Mutating a minibinder against a Paenibacillus DNA-binding protein

The target was a DNA-binding protein from Paenibacillus, possibly a single domain of it, with this sequence: MSTELDTYTEENQVNNSTYIDEMVKALEAYPPLLDVKHIMEILMVGENVAYQEMKSGKFPVMKVGKLMRVAKPFFAKYIIESSCGTE

The starting binder was a helical miniprotein of 77 residues: SAWLMRFYNIENEVEPDEVGEALLELGEVIIVIAESLGDVSRATRLVRQARRVVDKYRREGDKEEALRLIRRIIREQ

The predicted pose of the binder on its target:
């Protein structure tokens, strides 16, 4: 294992935490638990696409019967990882 | 966030009724306590309280008692 890998891992963890906090702040207008309408607005997609995202397993989703919710920190993490990592 | 996944599990065990909605409100309070106030210990303790309420509700079926307990927990924060 190279020194570069070890350094990258530490810096990446710190940077992701900082970016996640900034994303949560940018989403301050939204409640702590997001529903499909919030996902539509944040991702700028239609209802069908938003449902597909929430069913995709890309982030943890809380299901209450037929309703779906995602905690804002989990969604913020997903957004950061999708934006800063690979497509 | 082990405590948040535990709360997810608790919520998933309840039917989509008034108790489920009250638990969502409590979940929002818990998230604020952990994320905005940084008090993960308190958030974890609240998740345990929610677990006890849901276990009692599932066992006894007393919706009004469950609602009263959840609302009291929220109010005490």
């Amino acid at each position: 294992m190279s020194t570069e890998l070890d350094t990258y891992t530490e810096e990446n963890q710190v940077n992701n935490s900082t970016y996640i906090d900034e994303m949560v702040k940018a989403l301050e207008a939204y409640p702590p638990l997001l529903d499909v309408k919030h996902i539509m607005e944040i991702l700028m997609v239609g209802e069908n696409v938003a449902y597909q995202e929430m069913k995709s397993g890309k982030f943890p989703v809380m299901k209450v019967g037929k309703l779906m919710r995602v905690a804002k920190p989990f969604f913020a993490k997903y957004i950061i990882e999708s934006s800063c990592g690979t497509e | 966030s082990a405590w948040l996944m535990r709360f997810y599990n608790i919520e998933n065990e309840v039917e989509p009724d008034e108790v489920g909605e009250a638990l969502l409100e409590l979940g929002e309070v818990i998230i604020v306590i952990a994320e905005s106030l940084g008090d993960v210990s308190r958030a974890t303790r609240l998740v345990r309280q929610a677990r006890r309420v849901v276990d009692k509700y599932r066992r006894e079926g007393d919706k009004e008692e469950a609602l009263r307990l959840i609302r009291r927990i929220i109010r005490e924060q």

The site of interest on the target comprised strand residues M62, K63, V64, R69 and A71, loop residues P32, L33, P60, V61 and G65, and helical residues P73 and F74. Every structure here, and every gain, loss or tie, was a computational estimate rather than a measurement. Each variant was made from the best design so far, called the parent. Mutations always refer to the binder.

The first variant combined M5→Y and Y8→W in helix 1. The starting design had no reliable placement on the target, so neither old residue had known partners. The pair likely disfavored complex formation and was dropped. With these larger aromatic side chains the binder still had no settled position, leaving no contacts to explain the result.

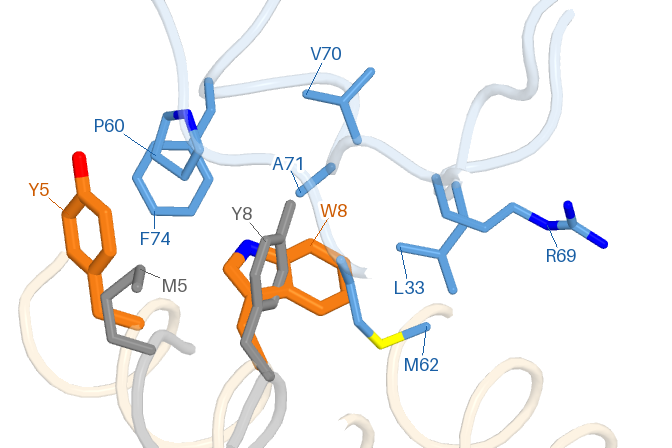
Y8→W and M5→Y near target P60, M62, A71 and F74, with old side chains in gray, new ones in orange and target residues in blue. These views use one predicted model apiece and draw its polar contacts as dashes; the description keeps to bonds found in a majority of the models.

Next came E11→D and N12→G in helix 1, with I31→E in helix 2, again at positions without known partners. Predicted binding dropped, and the starting design remained the parent. The placement stayed uncertain. Aspartate and glycine are both poor helix formers, which may have contributed.

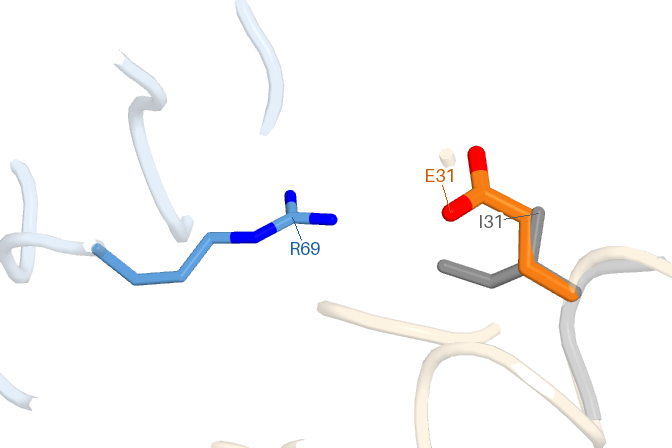
I31→E near target R69, with the old binder laid onto the new pose.

E11→F in helix 1 was then paired with P16→D in the following loop, where neither old residue had assignable contacts. With these mutations, the binder likely ranked far above the parent, and it became the new parent. A defined interface appeared: F11 lay against target M62, K63, V64 and L67, while D16 just grazed V64. An aromatic ring plausibly suited this largely nonpolar patch better than a carboxylate, though removing the proline could also have helped.

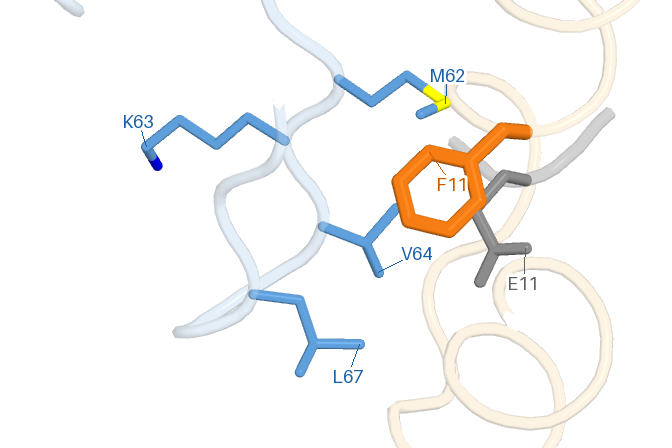
E11→F beside target M62, K63, V64 and L67.

The next variant carried F11→R, N12→W and E35→Y. Binder F11 had covered the patch just described, N12 had hydrogen-bonded to the backbone of target K63, and E35 had rested on target P73. With these introduced, the computed affinity held steady, and the parent was kept. R11 leaned on target M62 and bonded to the K63 backbone, W12 met target P60 and bonded to the V61 backbone, and Y35 stayed on P73. New interactions may have offset the lost ring, so phenylalanine was apparently not the only option.

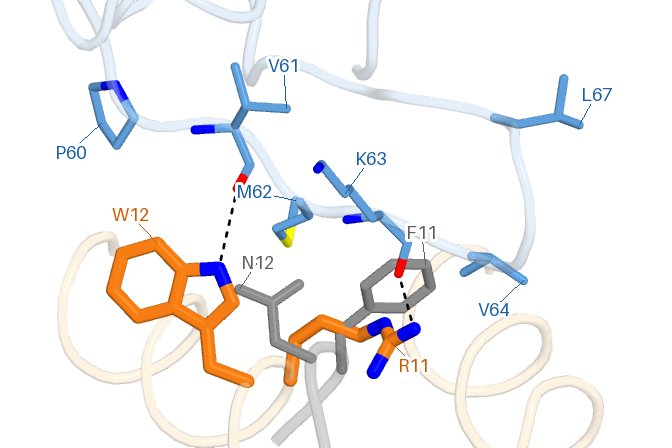
F11→R and N12→W along target P60 through V64 and L67.

E28→P changed a helix 2 residue that lay against target P32 and L33. The prediction was that it weakened binding greatly, and it was discarded. The proline kept both neighbors, but binder L24 lost touch with target L33. Proline cannot donate a backbone hydrogen bond, so it probably distorted the middle of the helix.

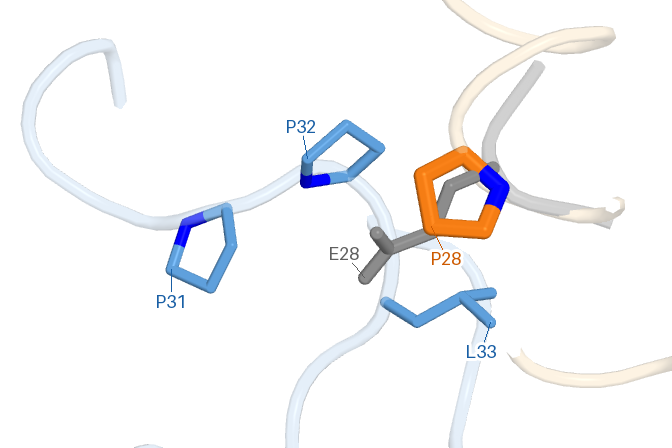
E28→P beside target P31, P32 and L33.

Y8→W was then tried alone. The tyrosine had touched target P60, V61, M62, A71 and F74, hydrogen-bonding to the backbones of P60 and A71. This was a probable improvement, and it was carried forward. The tryptophan sat against target P60, M62 and F74 and bonded to the V61 backbone. Binder D17 and L24 now reached target V64, and D17 bonded to the target G65 backbone, although M5, N12 and I31 each gave up an interaction. The gain may have come from this reseating as much as from the larger ring. The earlier test had included M5→Y and used an unplaced parent, so it had been a poor guide.

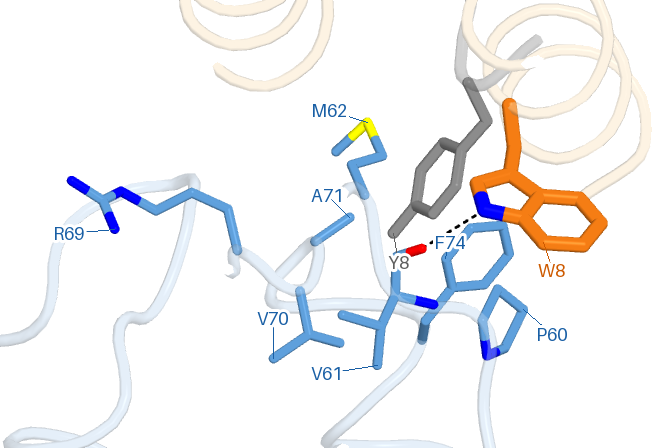
Y8→W among target P60, V61, M62, A71 and F74.

L4→V and I31→V shortened two side chains. In helix 1, L4 had touched target A71, P73 and F74, while I31 in helix 2 had touched target P32, A71 and P73. Together they likely disfavored complex formation severely, and were dropped. The binder no longer had a dependable placement. Trimming both residues around A71 and P73 plausibly left a gap, though their separate effects were unknown.

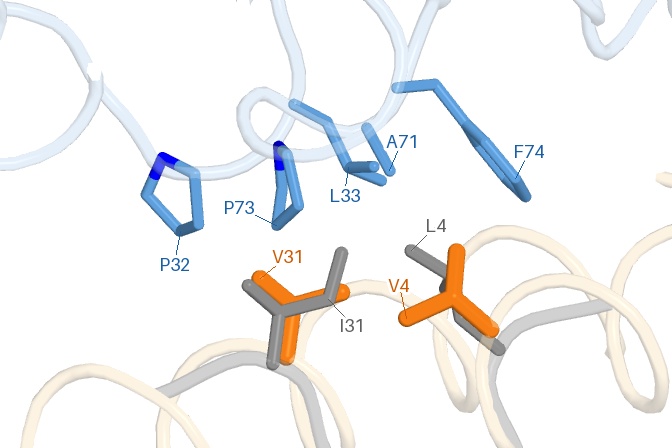
I31→V and L4→V near target P32, A71, P73 and F74.

G20→K and G27→L in helix 2 came with R52→K in helix 3. Binder G20 had only brushed target V64, and the other two had no lasting target contacts. Predicted binding rose sharply, and all three entered the parent. K20 lay along target V64 and hydrogen-bonded to the K63 backbone, L27 settled against target L33 and M62, and binder E21 gained a salt bridge with target R69. K52 stayed out of contact. Replacing the glycines probably filled empty space and steadied the helix, but no single mutation could be credited.

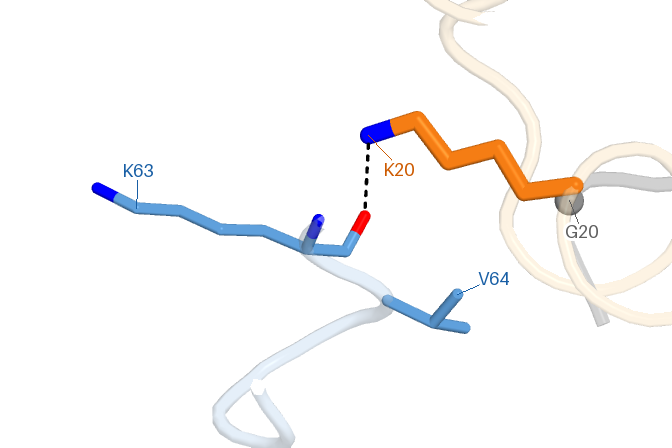
G20→K beside target K63 and V64.

E35→N altered the helix 2 residue resting on target P73. With it, the binder likely ranked alongside the parent, which was retained. The asparagine only skimmed target V24 and P73. Neither the charge nor the close contact at this position seemed to matter much.

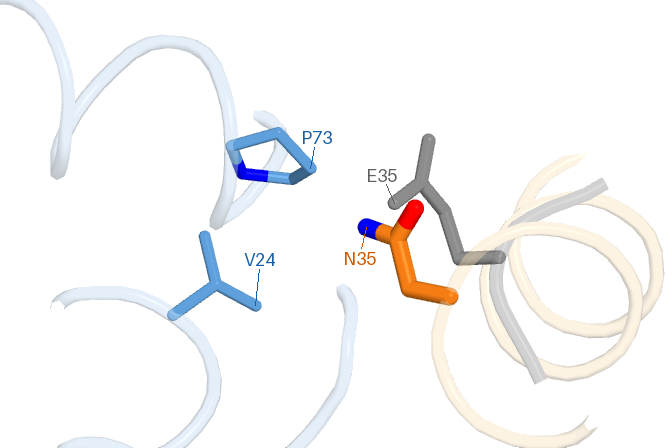
E35→N near target V24 and P73.

K20→F and E28→F followed. Binder K20 had engaged target V64 and the K63 backbone, and E28 had lain on target P32 and L33. With both introduced, the modelled affinity fell steeply, and the variant was set aside. No trustworthy placement remained. Phenylalanine could not replace the lysine's hydrogen bond, and either rigid ring may have crowded the interface.

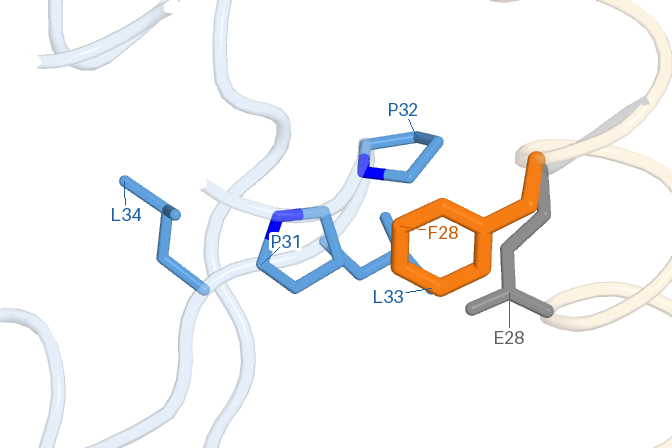
E28→F near target P31 through L34, with the variant laid onto the earlier design's pose.

E28→L was tested alone, at the same contact with target P32 and L33. It was predicted to weaken binding and was not kept. Leucine retained both partners, but binder L27 lost target L33, and binder I31 lost target A71 and P73. Its branched shape perhaps nudged the helix out of place. A nonpolar neighborhood did not guarantee that a nonpolar residue would do better.

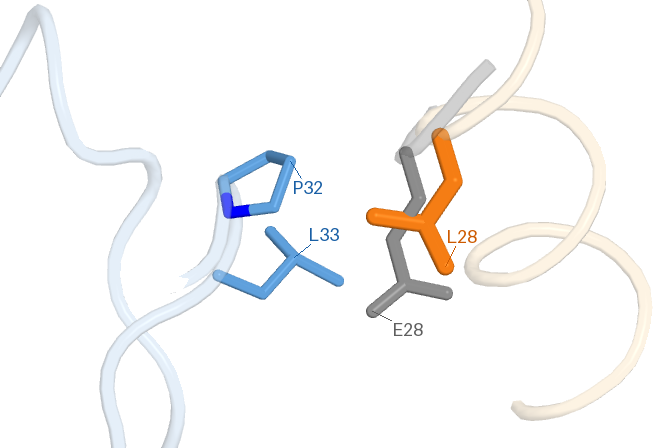
E28→L beside target P32 and L33.

D17→E lengthened a residue at the start of helix 2 that touched target V64 and hydrogen-bonded to the G65 backbone. This was probably a wash, so aspartate stayed. The glutamate still met V64 but lacked the bond, and binder K20 and L24 also slipped off V64. The contacts did not explain why these losses cost so little.

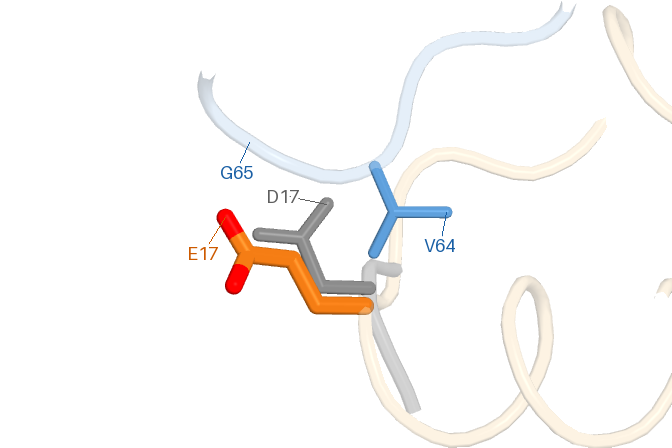
D17→E beside target V64 and G65.

L27→Y and V32→W enlarged two helix 2 residues. Binder L27 had sat against target L33 and M62, while binder V32 had lightly touched target P32. The pair likely disfavored complex formation strongly and was abandoned. Y27 kept its partners and reached target A71, whereas W32 found no stable partner. Meanwhile binder L4 lost A71, and W8 lost target F74. The tyrosine may have intruded on space needed by helix 1, though the tryptophan could share responsibility.

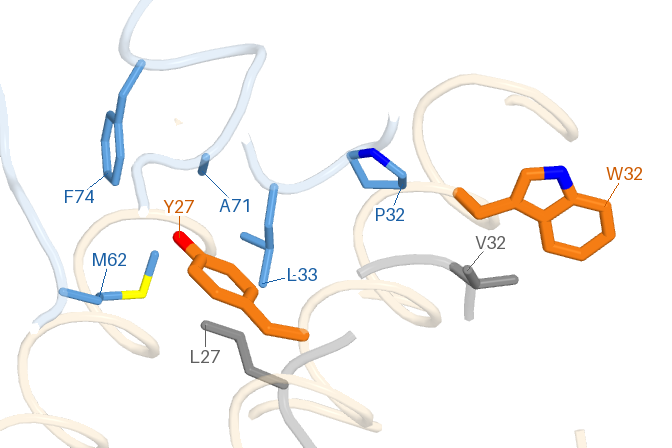
L27→Y and V32→W near target P32, L33, M62, A71 and F74.

The next variant joined L4→N with L24→M. Binder L4 had covered target A71, P73 and F74, and L24, in helix 2, had touched target L33, M62, V64 and R69. Computed binding dropped, and the parent stood. M24 preserved the leucine's contacts, but N4 kept only F74, and the salt bridge from binder E21 to target R69 disappeared. A short polar amide probably suited that nonpolar patch poorly, although the methionine may have disturbed R69.

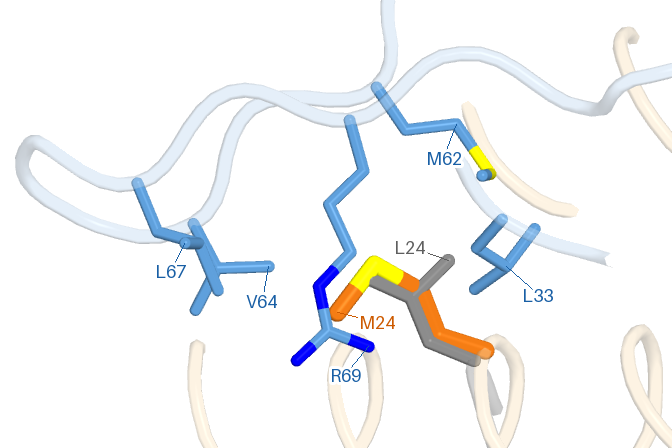
L24→M among target L33, M62, V64, L67 and R69.

I31→Y was combined with E35→D. The isoleucine had met target P32, A71 and P73, and the glutamate had met P73. With these mutations, the binder likely ranked below the parent, and neither was kept. Y31 exchanged A71 for target K72, D35 lost contact, and binder E28 came off target P32. Since shortening position 35 to asparagine had been tolerated, the bulky tyrosine was the likelier cause.

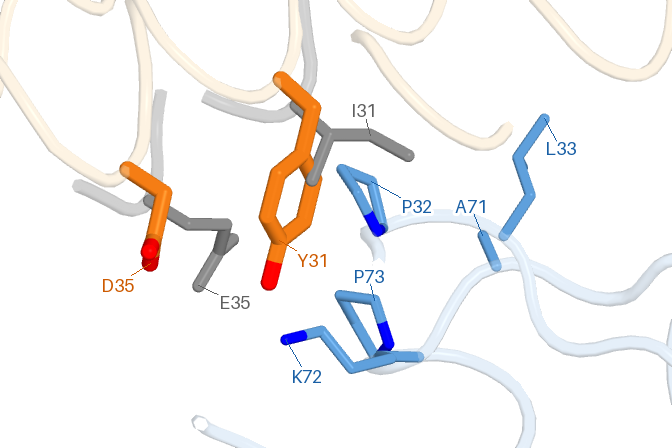
I31→Y and E35→D near target P32, A71, K72 and P73.

L4→F put a ring where leucine had touched target A71, P73 and F74. With it introduced, the predicted affinity fell, so leucine stayed. F4 kept A71 and F74 but traded P73 for target P60 and M62, and binder W8 lost F74. The ring apparently competed for the surface that the tryptophan already occupied.

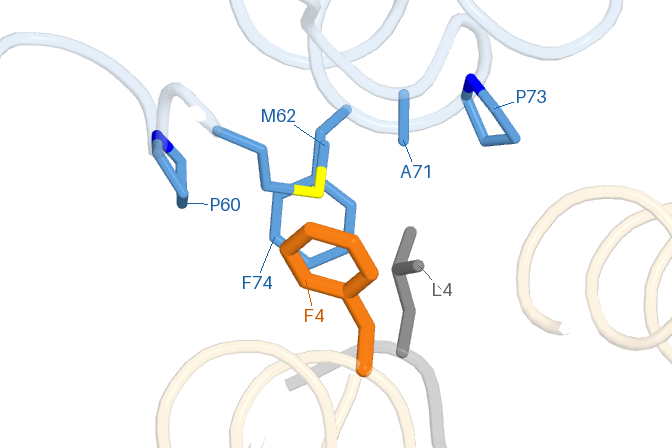
L4→F among target P60, M62, A71, P73 and F74.

I31→L moved the branch point of the side chain facing target P32, A71 and P73. The expectation was that it left binding unchanged, and the parent was kept. Leucine held P32 and P73 but not A71, and binder E28 lost P32. Similar size and nonpolar character seemed sufficient here, and the lost contacts dispensable.

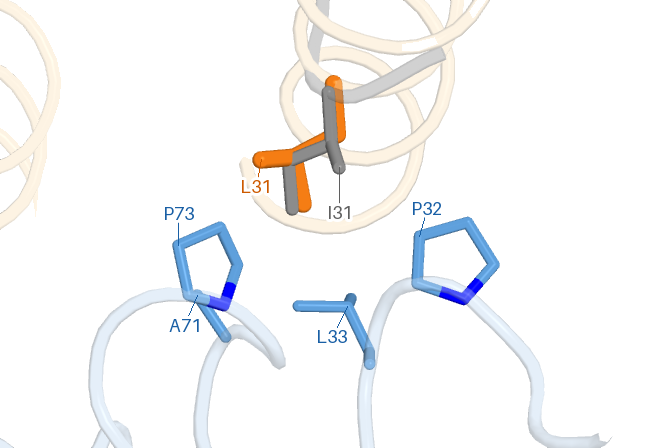
I31→L near target P32, L33, A71 and P73.

W8→Y came with L37→E in helix 2 and Y57→F in helix 3. Binder W8 had touched target P60, V61, M62 and F74, while the other two had no persistent target contacts. The combination was a probable tie and was not adopted. Y8 retained all but V61, and E37 and F57 stayed clear of the target. Tryptophan's earlier advantage may have faded once helix 2 was better seated, unless the accompanying mutations masked a loss.

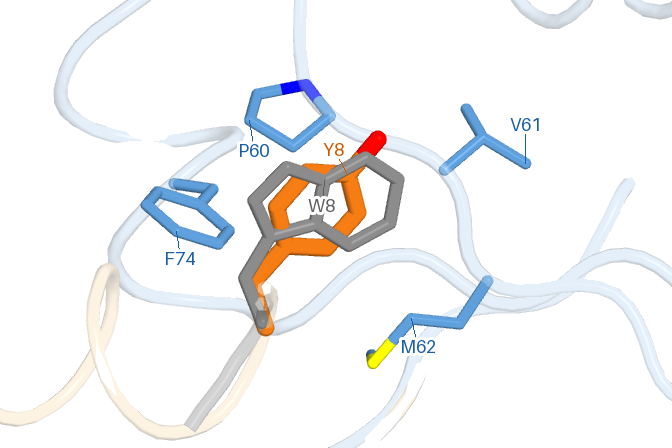
W8→Y beside target P60, V61, M62 and F74.

F11→I was paired with L24→F. In this parent, binder F11 touched target M62 and V64, and L24 touched those as well as target L33 and R69. The pair likely disfavored complex formation and was dropped. I11 lost V64, and F24 lost R69. Binder W8 and N12 picked up contacts, but K20 lost its bond to the target K63 backbone, and L27 left target L33 and M62. The larger residue at 24 may have pried helix 2 away, though its effect was not isolated.

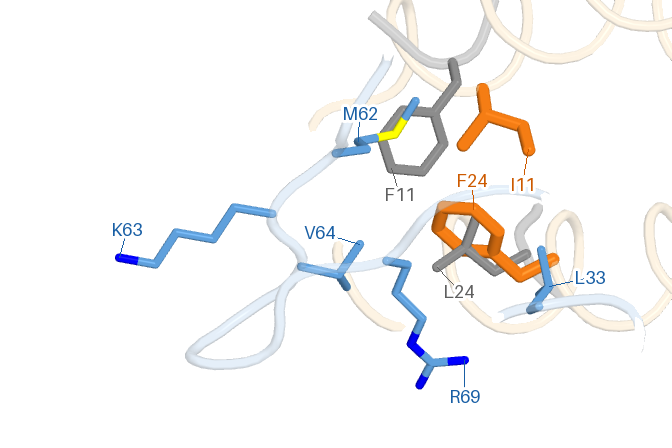
L24→F and F11→I near target L33, M62, K63, V64 and R69.

The best design overall carried Y8→W, E11→F, P16→D, G20→K, G27→L and R52→K. It was predicted to bind far better than the start, through a confidently modelled interface.

Its sequence was: SAWLMRFWNIFNEVEDDEVKEALLELLEVIIVIAESLGDVSRATRLVRQARKVVDKYRREGDKEEALRLIRRIIREQ

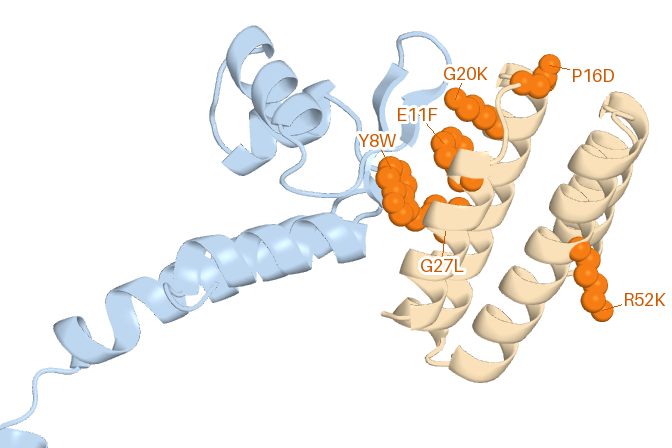
The whole final complex, with the target in pale blue, the binder in pale orange and side chains that differ from the start as orange spheres.

The predictions favored a binder that covered this mostly nonpolar site with two closely fitted helices. On helix 1, they favored leucine at 4 against target A71, P73 and F74, and tryptophan or perhaps tyrosine at 8 against target P60, M62 and F74. Phenylalanine at 11 covered target M62 and V64, although arginine was tolerated alongside other changes.

On helix 2, they favored leucines at 24 and 27 over target L33 and M62, glutamate at 28 against target P32 and L33, and isoleucine or leucine at 31 against target P32 and P73. Binder K20 and E21 supplied polar links to the target's K63 backbone and R69, while positions 17 and 35 tolerated some variation.

The predictions argued against proline or leucine at 28 and phenylalanine at 4. Less directly, because the mutations came in groups, they discouraged glycine at 20 and 27, aromatic rings at 20, 24, 27, 28 and 31, and smaller side chains at 4 and 31. Filling vacant space appeared to help, whereas enlarging a residue that already fitted tended to displace its neighbors.